Engineer: The target is a 2Fe-2S ferredoxin-type domain-containing protein, with this sequence: MASHKVTLRLSQGIQVPFHSELHSCLLEALEDSRIPAEYQCREGYCGSCRVTLLKGKVGYKQHPLAFIQQGEILPCCCHPLSDIEIA

The starting minibinder is: SDFERMIIVYKLNEKMYKDGKFKSKEKYKKNVRLNAERAYEAVKKSKSKDKIEELKIIELIILEIKNQ

The two are predicted to dock like this:
Amino acid sequence: MASHKVTLRLSQGIQVPFHSELHSCLLEALEDSRIPAEYQCREGYCGSCRVTLLKGKVGYKQHPLAFIQQGEILPCCCHPLSDIEIA
Amino acid sequence: SDFERMIIVYKLNEKMYKDGKFKSKEKYKKNVRLNAERAYEAVKKSKSKDKIEELKIIELIILEIKNQ
Repeated sequence: MASHKVTLRLSQGIQVPFHSELHSCLLEALEDSRIPAEYQCREGYCGSCRVTLLKGKVGYKQHPLAFIQQGEILPCCCHPLSDIEIA
Repeated sequence: SDFERMIIVYKLNEKMYKDGKFKSKEKYKKNVRLNAERAYEAVKKSKSKDKIEELKIIELIILEIKNQ
């Protein structure tokens, strides 16, 4: 079991909890805290959920099909490996 | 291959757009462009023996989406 804080730079630094026993991915944690988040496919192929990872690390259970650059993550299919800050 | 992955992603995003799943045409165009630009760089660094033709096709996709 893992718990991490997710800091939302563009929402004045609001912190959202992530709990591995409750959330299968970062997007679920954002939804539970009622943070508006963009998504379409929820499977990692469209890229609509792209956000910038400013601090920390994330992991993926399966590599996403959408092409992402260094510093980007896909909340719909990633999970924090540490406290993170996103924009 | 990275090129085959790009083609799969392109077709999936087009299907999503035709199904009305994007909030706007501009968001659809942005996603297609970002995927294609990043795929271009991946194919450029690859060892594909069809690299020149693959890069040309990706460039045409980027150009087409800009003109929509």

Analyst: All structures and outcomes here are computed, and none is confirmed by experiment.

Engineer: M6L/A39V: keep or toss, binding-wise?

Analyst: Toss; predicted binding worsens. The binder's Met6 on helix 1 and Ala39 on helix 2 both rest against target Phe67. Branched side chains may fit less easily around that ring, but this candidate cannot be placed reliably, and neither change can be blamed alone.

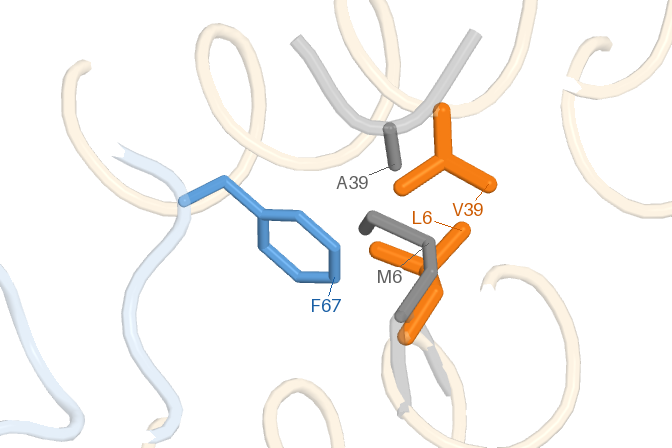
M6L/A39V beside target Phe67, with old side chains gray, new ones orange and target residues blue. Each close-up shows one of several predicted models, with close polar atoms joined by dashes; the text counts only contacts that most of the models share.

Engineer: Rate L34R/N35Y as a modification to the binder.

Analyst: Harmful, most likely. On helix 2, binder Leu34 lies against target Arg50, while Asn35 hydrogen-bonds to that arginine and the backbone of target Cys46 and Phe67. The new arrangement is uncertain. Arginine could repel Arg50, and tyrosine may be too large to reproduce those bonds.

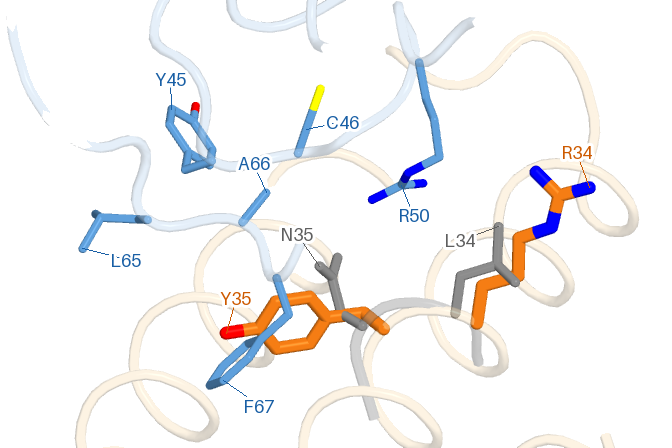
L34R/N35Y with target Cys46, Arg50 and Phe67.

Engineer: Can you tell me whether R5S/R38E damages the interface?

Analyst: Yes, predicted binding suffers. Binder Arg5 hydrogen-bonds to the target backbone at Pro64, Leu65 and Ala66. Binder Arg38 bonds to target Gln69 and forms a salt bridge with Glu72. No dependable pose emerges, but serine has less reach, and glutamate might repel Glu72.

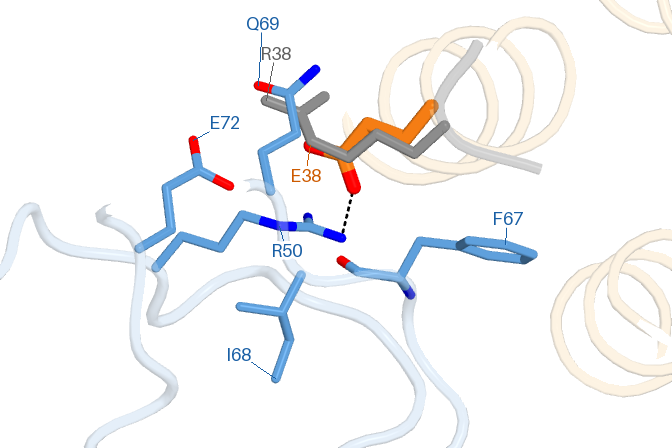
R38E among target Arg50, Phe67, Gln69 and Glu72.

Engineer: Does A39K cost us anything in binding?

Analyst: Yes, a loss is predicted. The binder's small Ala39 sits against target Phe67. Where the lysine would go is unresolved, but a long, charged side chain probably suits that close, nonpolar contact poorly.

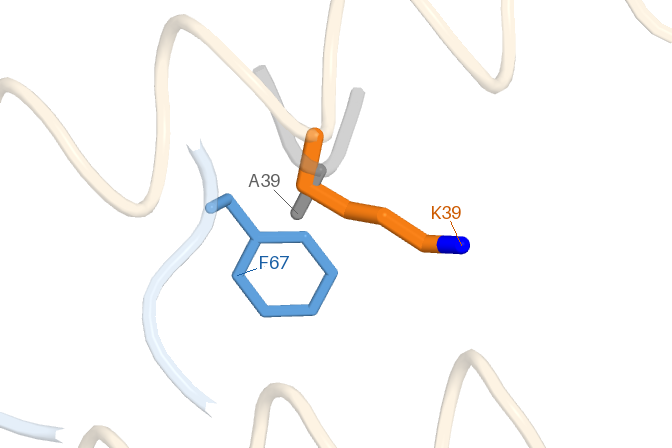
A39K next to target Phe67.

Engineer: Might the K21Q/R38P candidate bind more poorly?

Analyst: No; predicted binding is similar, and the baseline stays. Binder loop residue 21 only grazes target Gln40 either way. Pro38 still touches target Phe67 and Gln69 but loses arginine's hydrogen bond and salt bridge. It also removes a positive charge near target Arg50, which may offset those losses.

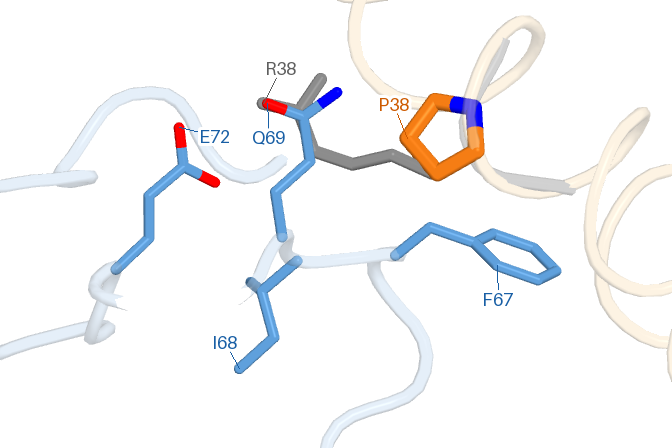
R38P with target Phe67, Ile68, Gln69 and Glu72.

Engineer: Is R5Y/L12F expected to increase affinity?

Analyst: No; a decrease is expected. On helix 1, binder Arg5 bonds to the target backbone and Leu12 leans on target Tyr45. Bulky rings might crowd either site, though the candidate's placement is too uncertain to tell.

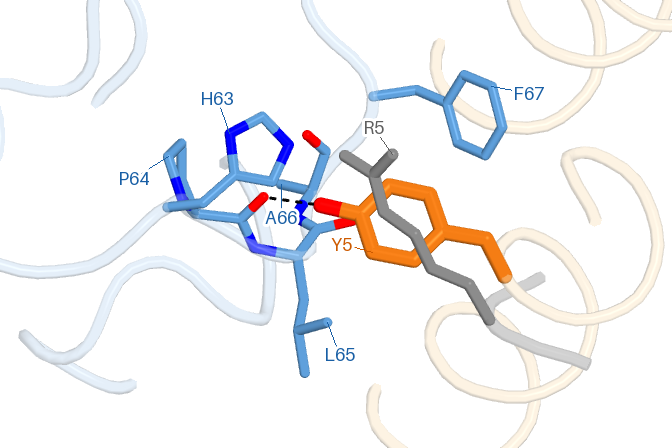
R5Y along target Pro64, Leu65, Ala66 and Phe67.

Engineer: D2P: keep or toss?

Analyst: Either. Predicted binding is unaffected, so the baseline retains Asp2. Both side chains merely brush target Phe67, and proline is usually easy to accommodate at the start of a helix.

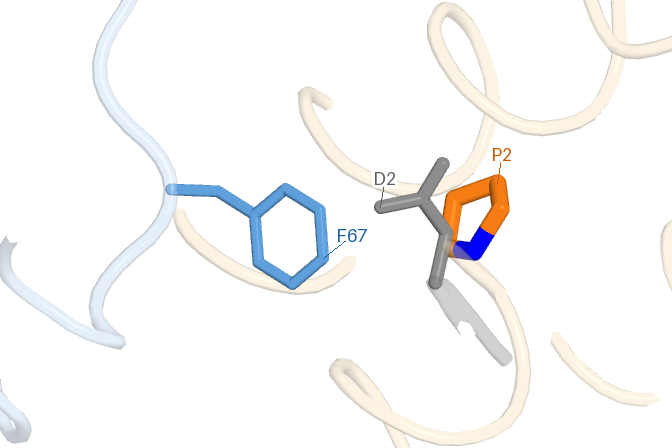
D2P near target Phe67.

Engineer: How would you rate N31D?

Analyst: Strongly beneficial, by prediction, and it becomes the baseline. Binder Asn31 on helix 2 touches and hydrogen-bonds to target Ser48. Aspartate preserves that, adds contact with target Cys46 and forms a salt bridge with Arg50. The backbone of binder Lys23 also gains a bond to target Gln40. A negative charge on a side chain of nearly the same shape seems to suit this spot.

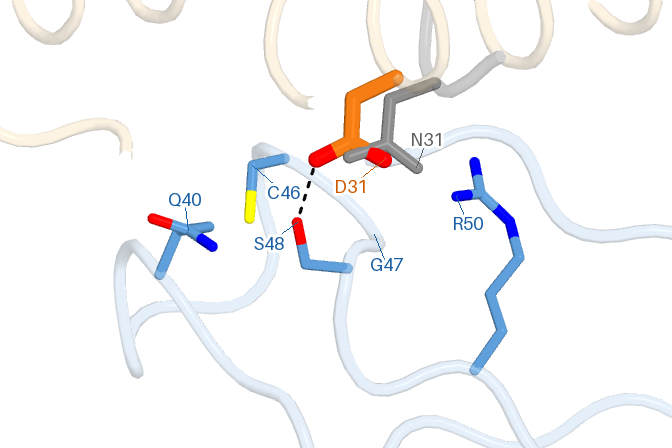
N31D with target Gln40, Cys46, Ser48 and Arg50.

Engineer: Would you say R5Y/D31T damages the interface?

Analyst: Yes, modelled binding suffers badly. The binder gives up both Arg5, with its bonds to the target backbone, and the carboxylate that meets target Ser48 and Arg50. Threonine is branched and uncharged, so it may be a poor substitute, but there is no trustworthy pose and the two effects cannot be separated.

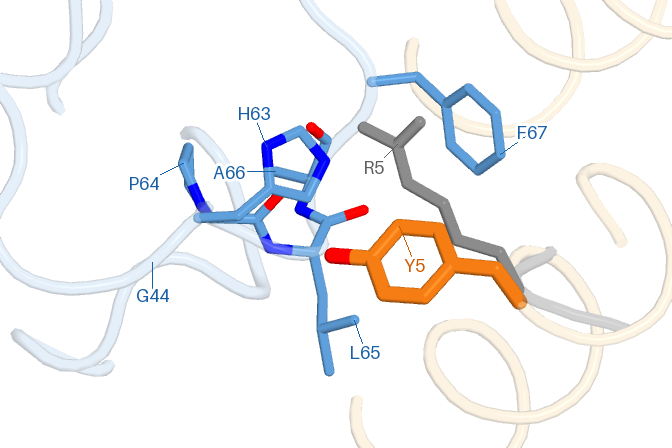
R5Y, laid onto the earlier design's pose, by target Leu65, Ala66 and Phe67.

Engineer: Does R5Q cost us any binding?

Analyst: No cost; predicted binding holds, and the baseline keeps Arg5. Glutamine drops the bond to target Ala66 but still bonds to the Leu65 backbone and lies against Leu65 and Phe67. A positive charge appears unnecessary here.

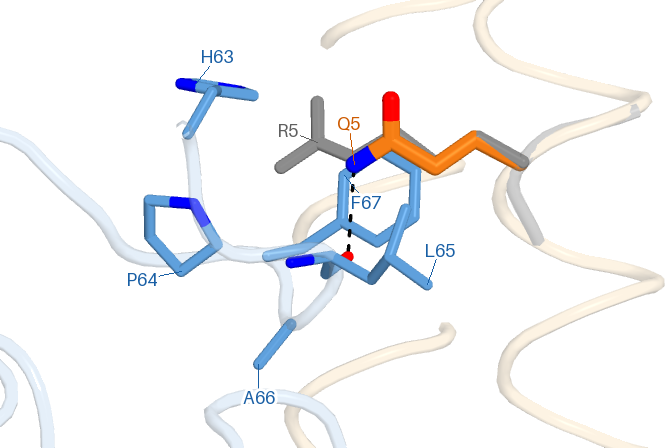
R5Q beside target Leu65, Ala66 and Phe67.

Engineer: Might R5S/K27L be expected to bind more poorly?

Analyst: No; similar binding is expected, leaving the baseline as it is. Binder Ser5 retains only contact with target Phe67, and Leu27 on helix 2 loses lysine's salt bridge to target Glu38. Binder Asn13 trades its backbone bond to target Tyr45 for packing, while binder Val9 meets Tyr45 and Asp2 meets Phe67. That added contact may compensate.

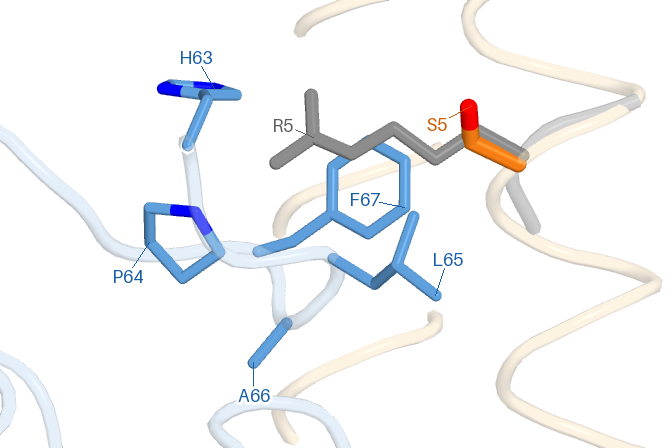
R5S facing target Leu65, Ala66 and Phe67.

Engineer: Should we expect N35M/A39Y to raise affinity?

Analyst: No; a large decrease is expected. Methionine cannot donate the hydrogen bonds that binder Asn35 offers the target backbone at Cys46 and Phe67. Tyrosine puts a large ring where binder Ala39 meets Phe67. Either could be responsible, as the candidate finds no convincing position on the target.

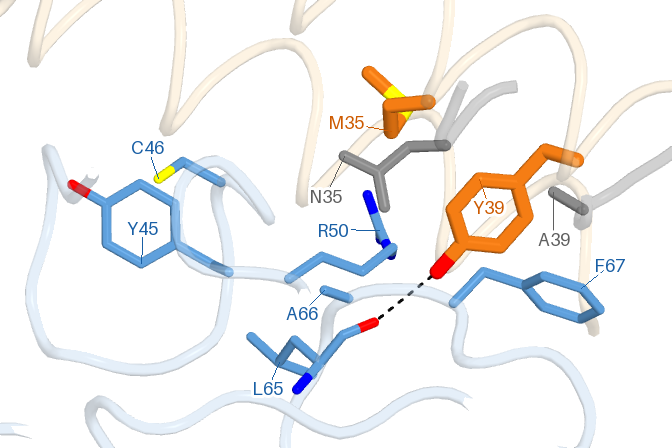
N35M/A39Y with target Tyr45, Cys46, Ala66 and Phe67.

Engineer: Keep or toss D2V/R5K?

Analyst: Toss; computed binding worsens. Binder Val2 now rests on target Phe67. Lys5 stays against target Leu65 and Phe67 but makes no backbone bonds, and binder Asn35 loses contact with target Ala66. The Ser5 candidate lacks those bonds too without penalty, so the contacts don't fully explain this result.

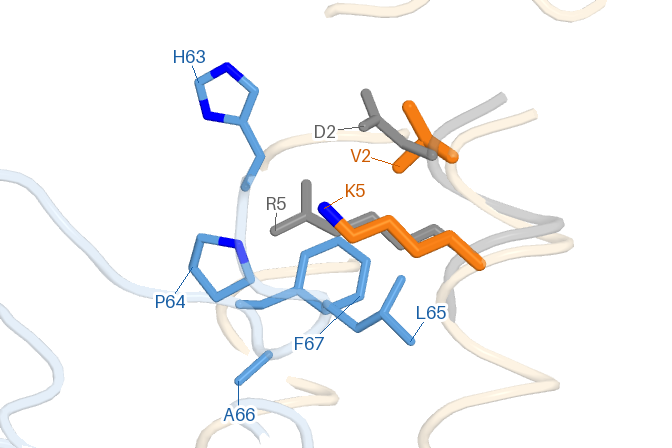
D2V/R5K near target Leu65, Ala66 and Phe67.

Engineer: Rate R5M/D31E for its effect on binding.

Analyst: Very harmful, the prediction says. Methionine lacks the hydrogen-bond donors of binder Arg5. Glutamate keeps the charge of binder Asp31 but is longer, which could misalign it with target Ser48 and Arg50. That is tentative, with two changes and no settled pose.

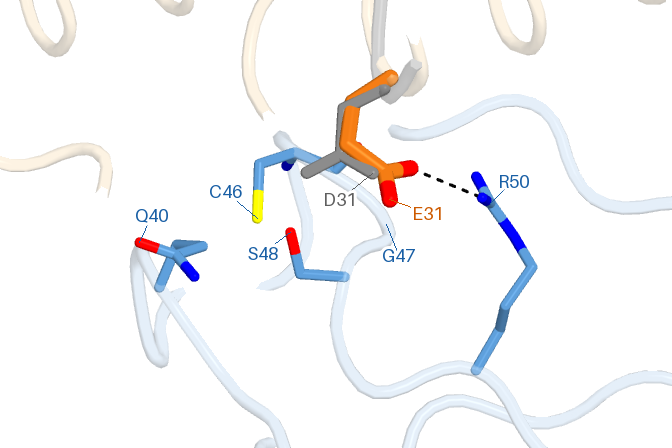
D31E beside target Cys46, Ser48 and Arg50.

Engineer: Can you tell whether L12G/R38K damages the interface?

Analyst: Yes, predicted binding falls sharply. Glycine removes the binder side chain that covers target Tyr45 and may loosen helix 1. Lysine keeps binder Arg38's charge, but perhaps not its fit near target Glu72. Since proline seems tolerated at 38, glycine is the likelier cause, though the new contacts are unknown.

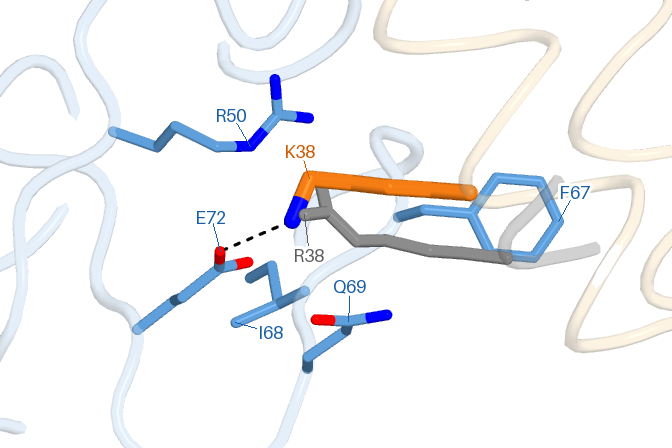
R38K among target Arg50, Phe67, Gln69 and Glu72.

Engineer: Is I8V/F22Y expected to increase affinity?

Analyst: Yes, an increase is expected, and this becomes the baseline. Binder residue 8 on helix 1 still skims target Leu65, and the loop's Tyr22 lies on target Gln40 as phenylalanine does. Binder Asn35 gains a bond to the target Tyr45 backbone while Asn13 loses one, and Asp31 loses its salt bridge to target Arg50. These shifts don't clearly explain the gain, but they suggest that bridge is dispensable.

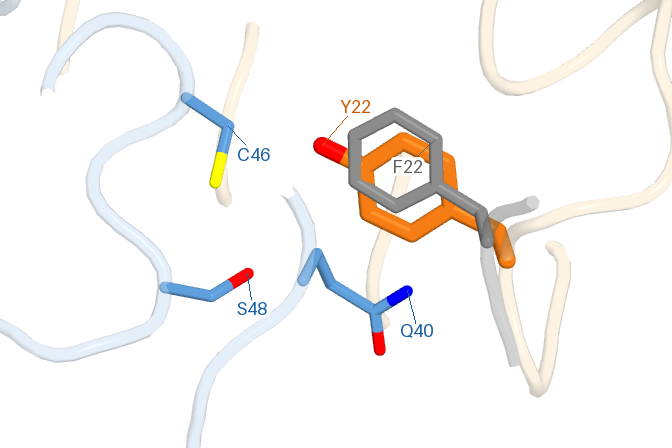
F22Y with target Gln40, Cys46 and Ser48.

Engineer: Does R5Q/N13D cost us anything?

Analyst: No, it gains predicted binding, and both changes enter the baseline. Of arginine's bonds to the target backbone, Gln5 keeps only the one to Leu65. Asp13 on helix 1 touches target Tyr45 as well as Cys46. Binder Lys23 gains a bond to the target Tyr39 backbone, and Asn35 settles against target Phe67, although its bond to Cys46 goes, as does binder Arg38's to Gln69. R5Q alone is neutral on an earlier baseline, which points toward N13D without isolating it.

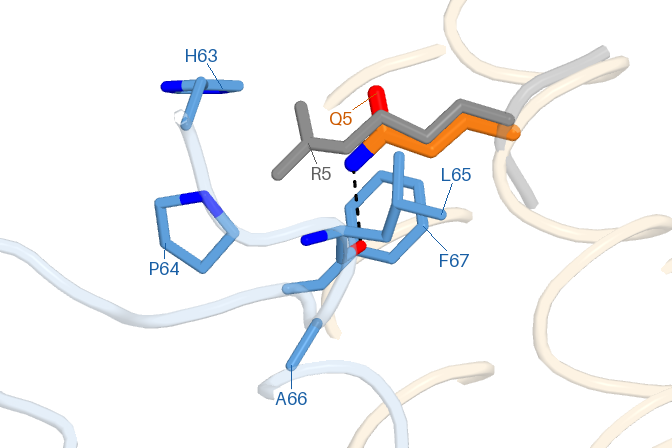
R5Q along target Pro64, Leu65, Ala66 and Phe67.

Engineer: Might A42L bind the target more poorly?

Analyst: No; modelled binding is similar, so Ala42 stays. On binder helix 2, alanine hardly reaches target Phe67, whereas leucine lies against it. With other binder residues already around that ring, further contact may add little.

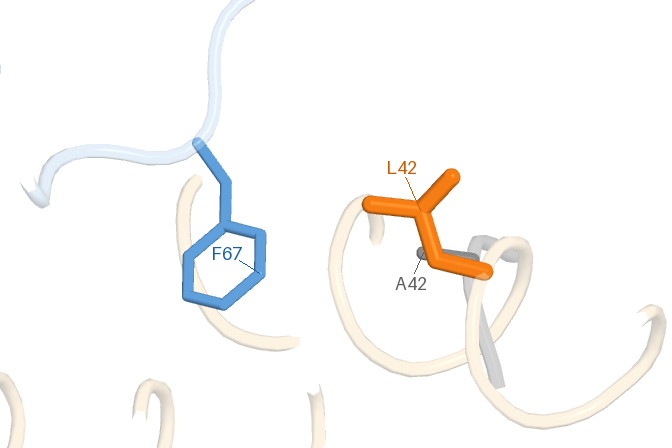
A42L beside target Phe67.

Engineer: Which design comes out best overall?

Analyst: The one carrying R5Q/I8V/N13D/F22Y/N31D, predicted to bind far better than the start: SDFEQMIVVYKLDEKMYKDGKYKSKEKYKKDVRLNAERAYEAVKKSKSKDKIEELKIIELIILEIKNQ

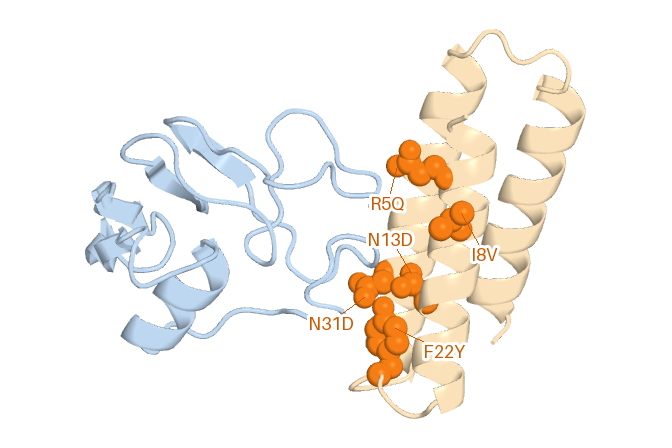
The final complex, with the target pale blue, the binder pale orange and side chains that differ from the start as orange spheres.

Engineer: What does this target want from a binder?

Analyst: The predictions favor short polar side chains facing the target loop from Tyr45 to Arg50. The clearest case is aspartate at binder position 31, bonded to target Ser48. Binder Asn35 supplies bonds to the target backbone, and aspartate appears to suit position 13.

They also favor nonpolar cover for the target's rings: binder Met6, Val9 and a small Ala39 around Phe67, with Leu12 and Met16 over Tyr45. In the binder's loop, an aromatic residue 22 and nearby backbone groups meet target Gln40. Binder position 5 accepts arginine or glutamine, and the salt bridges from 27 and 38 look optional.

They disfavor lysine at binder position 39. From paired changes only, they also caution against other larger residues there, replacing Asn35, threonine or glutamate at 31, tyrosine at 5 and glycine at 12.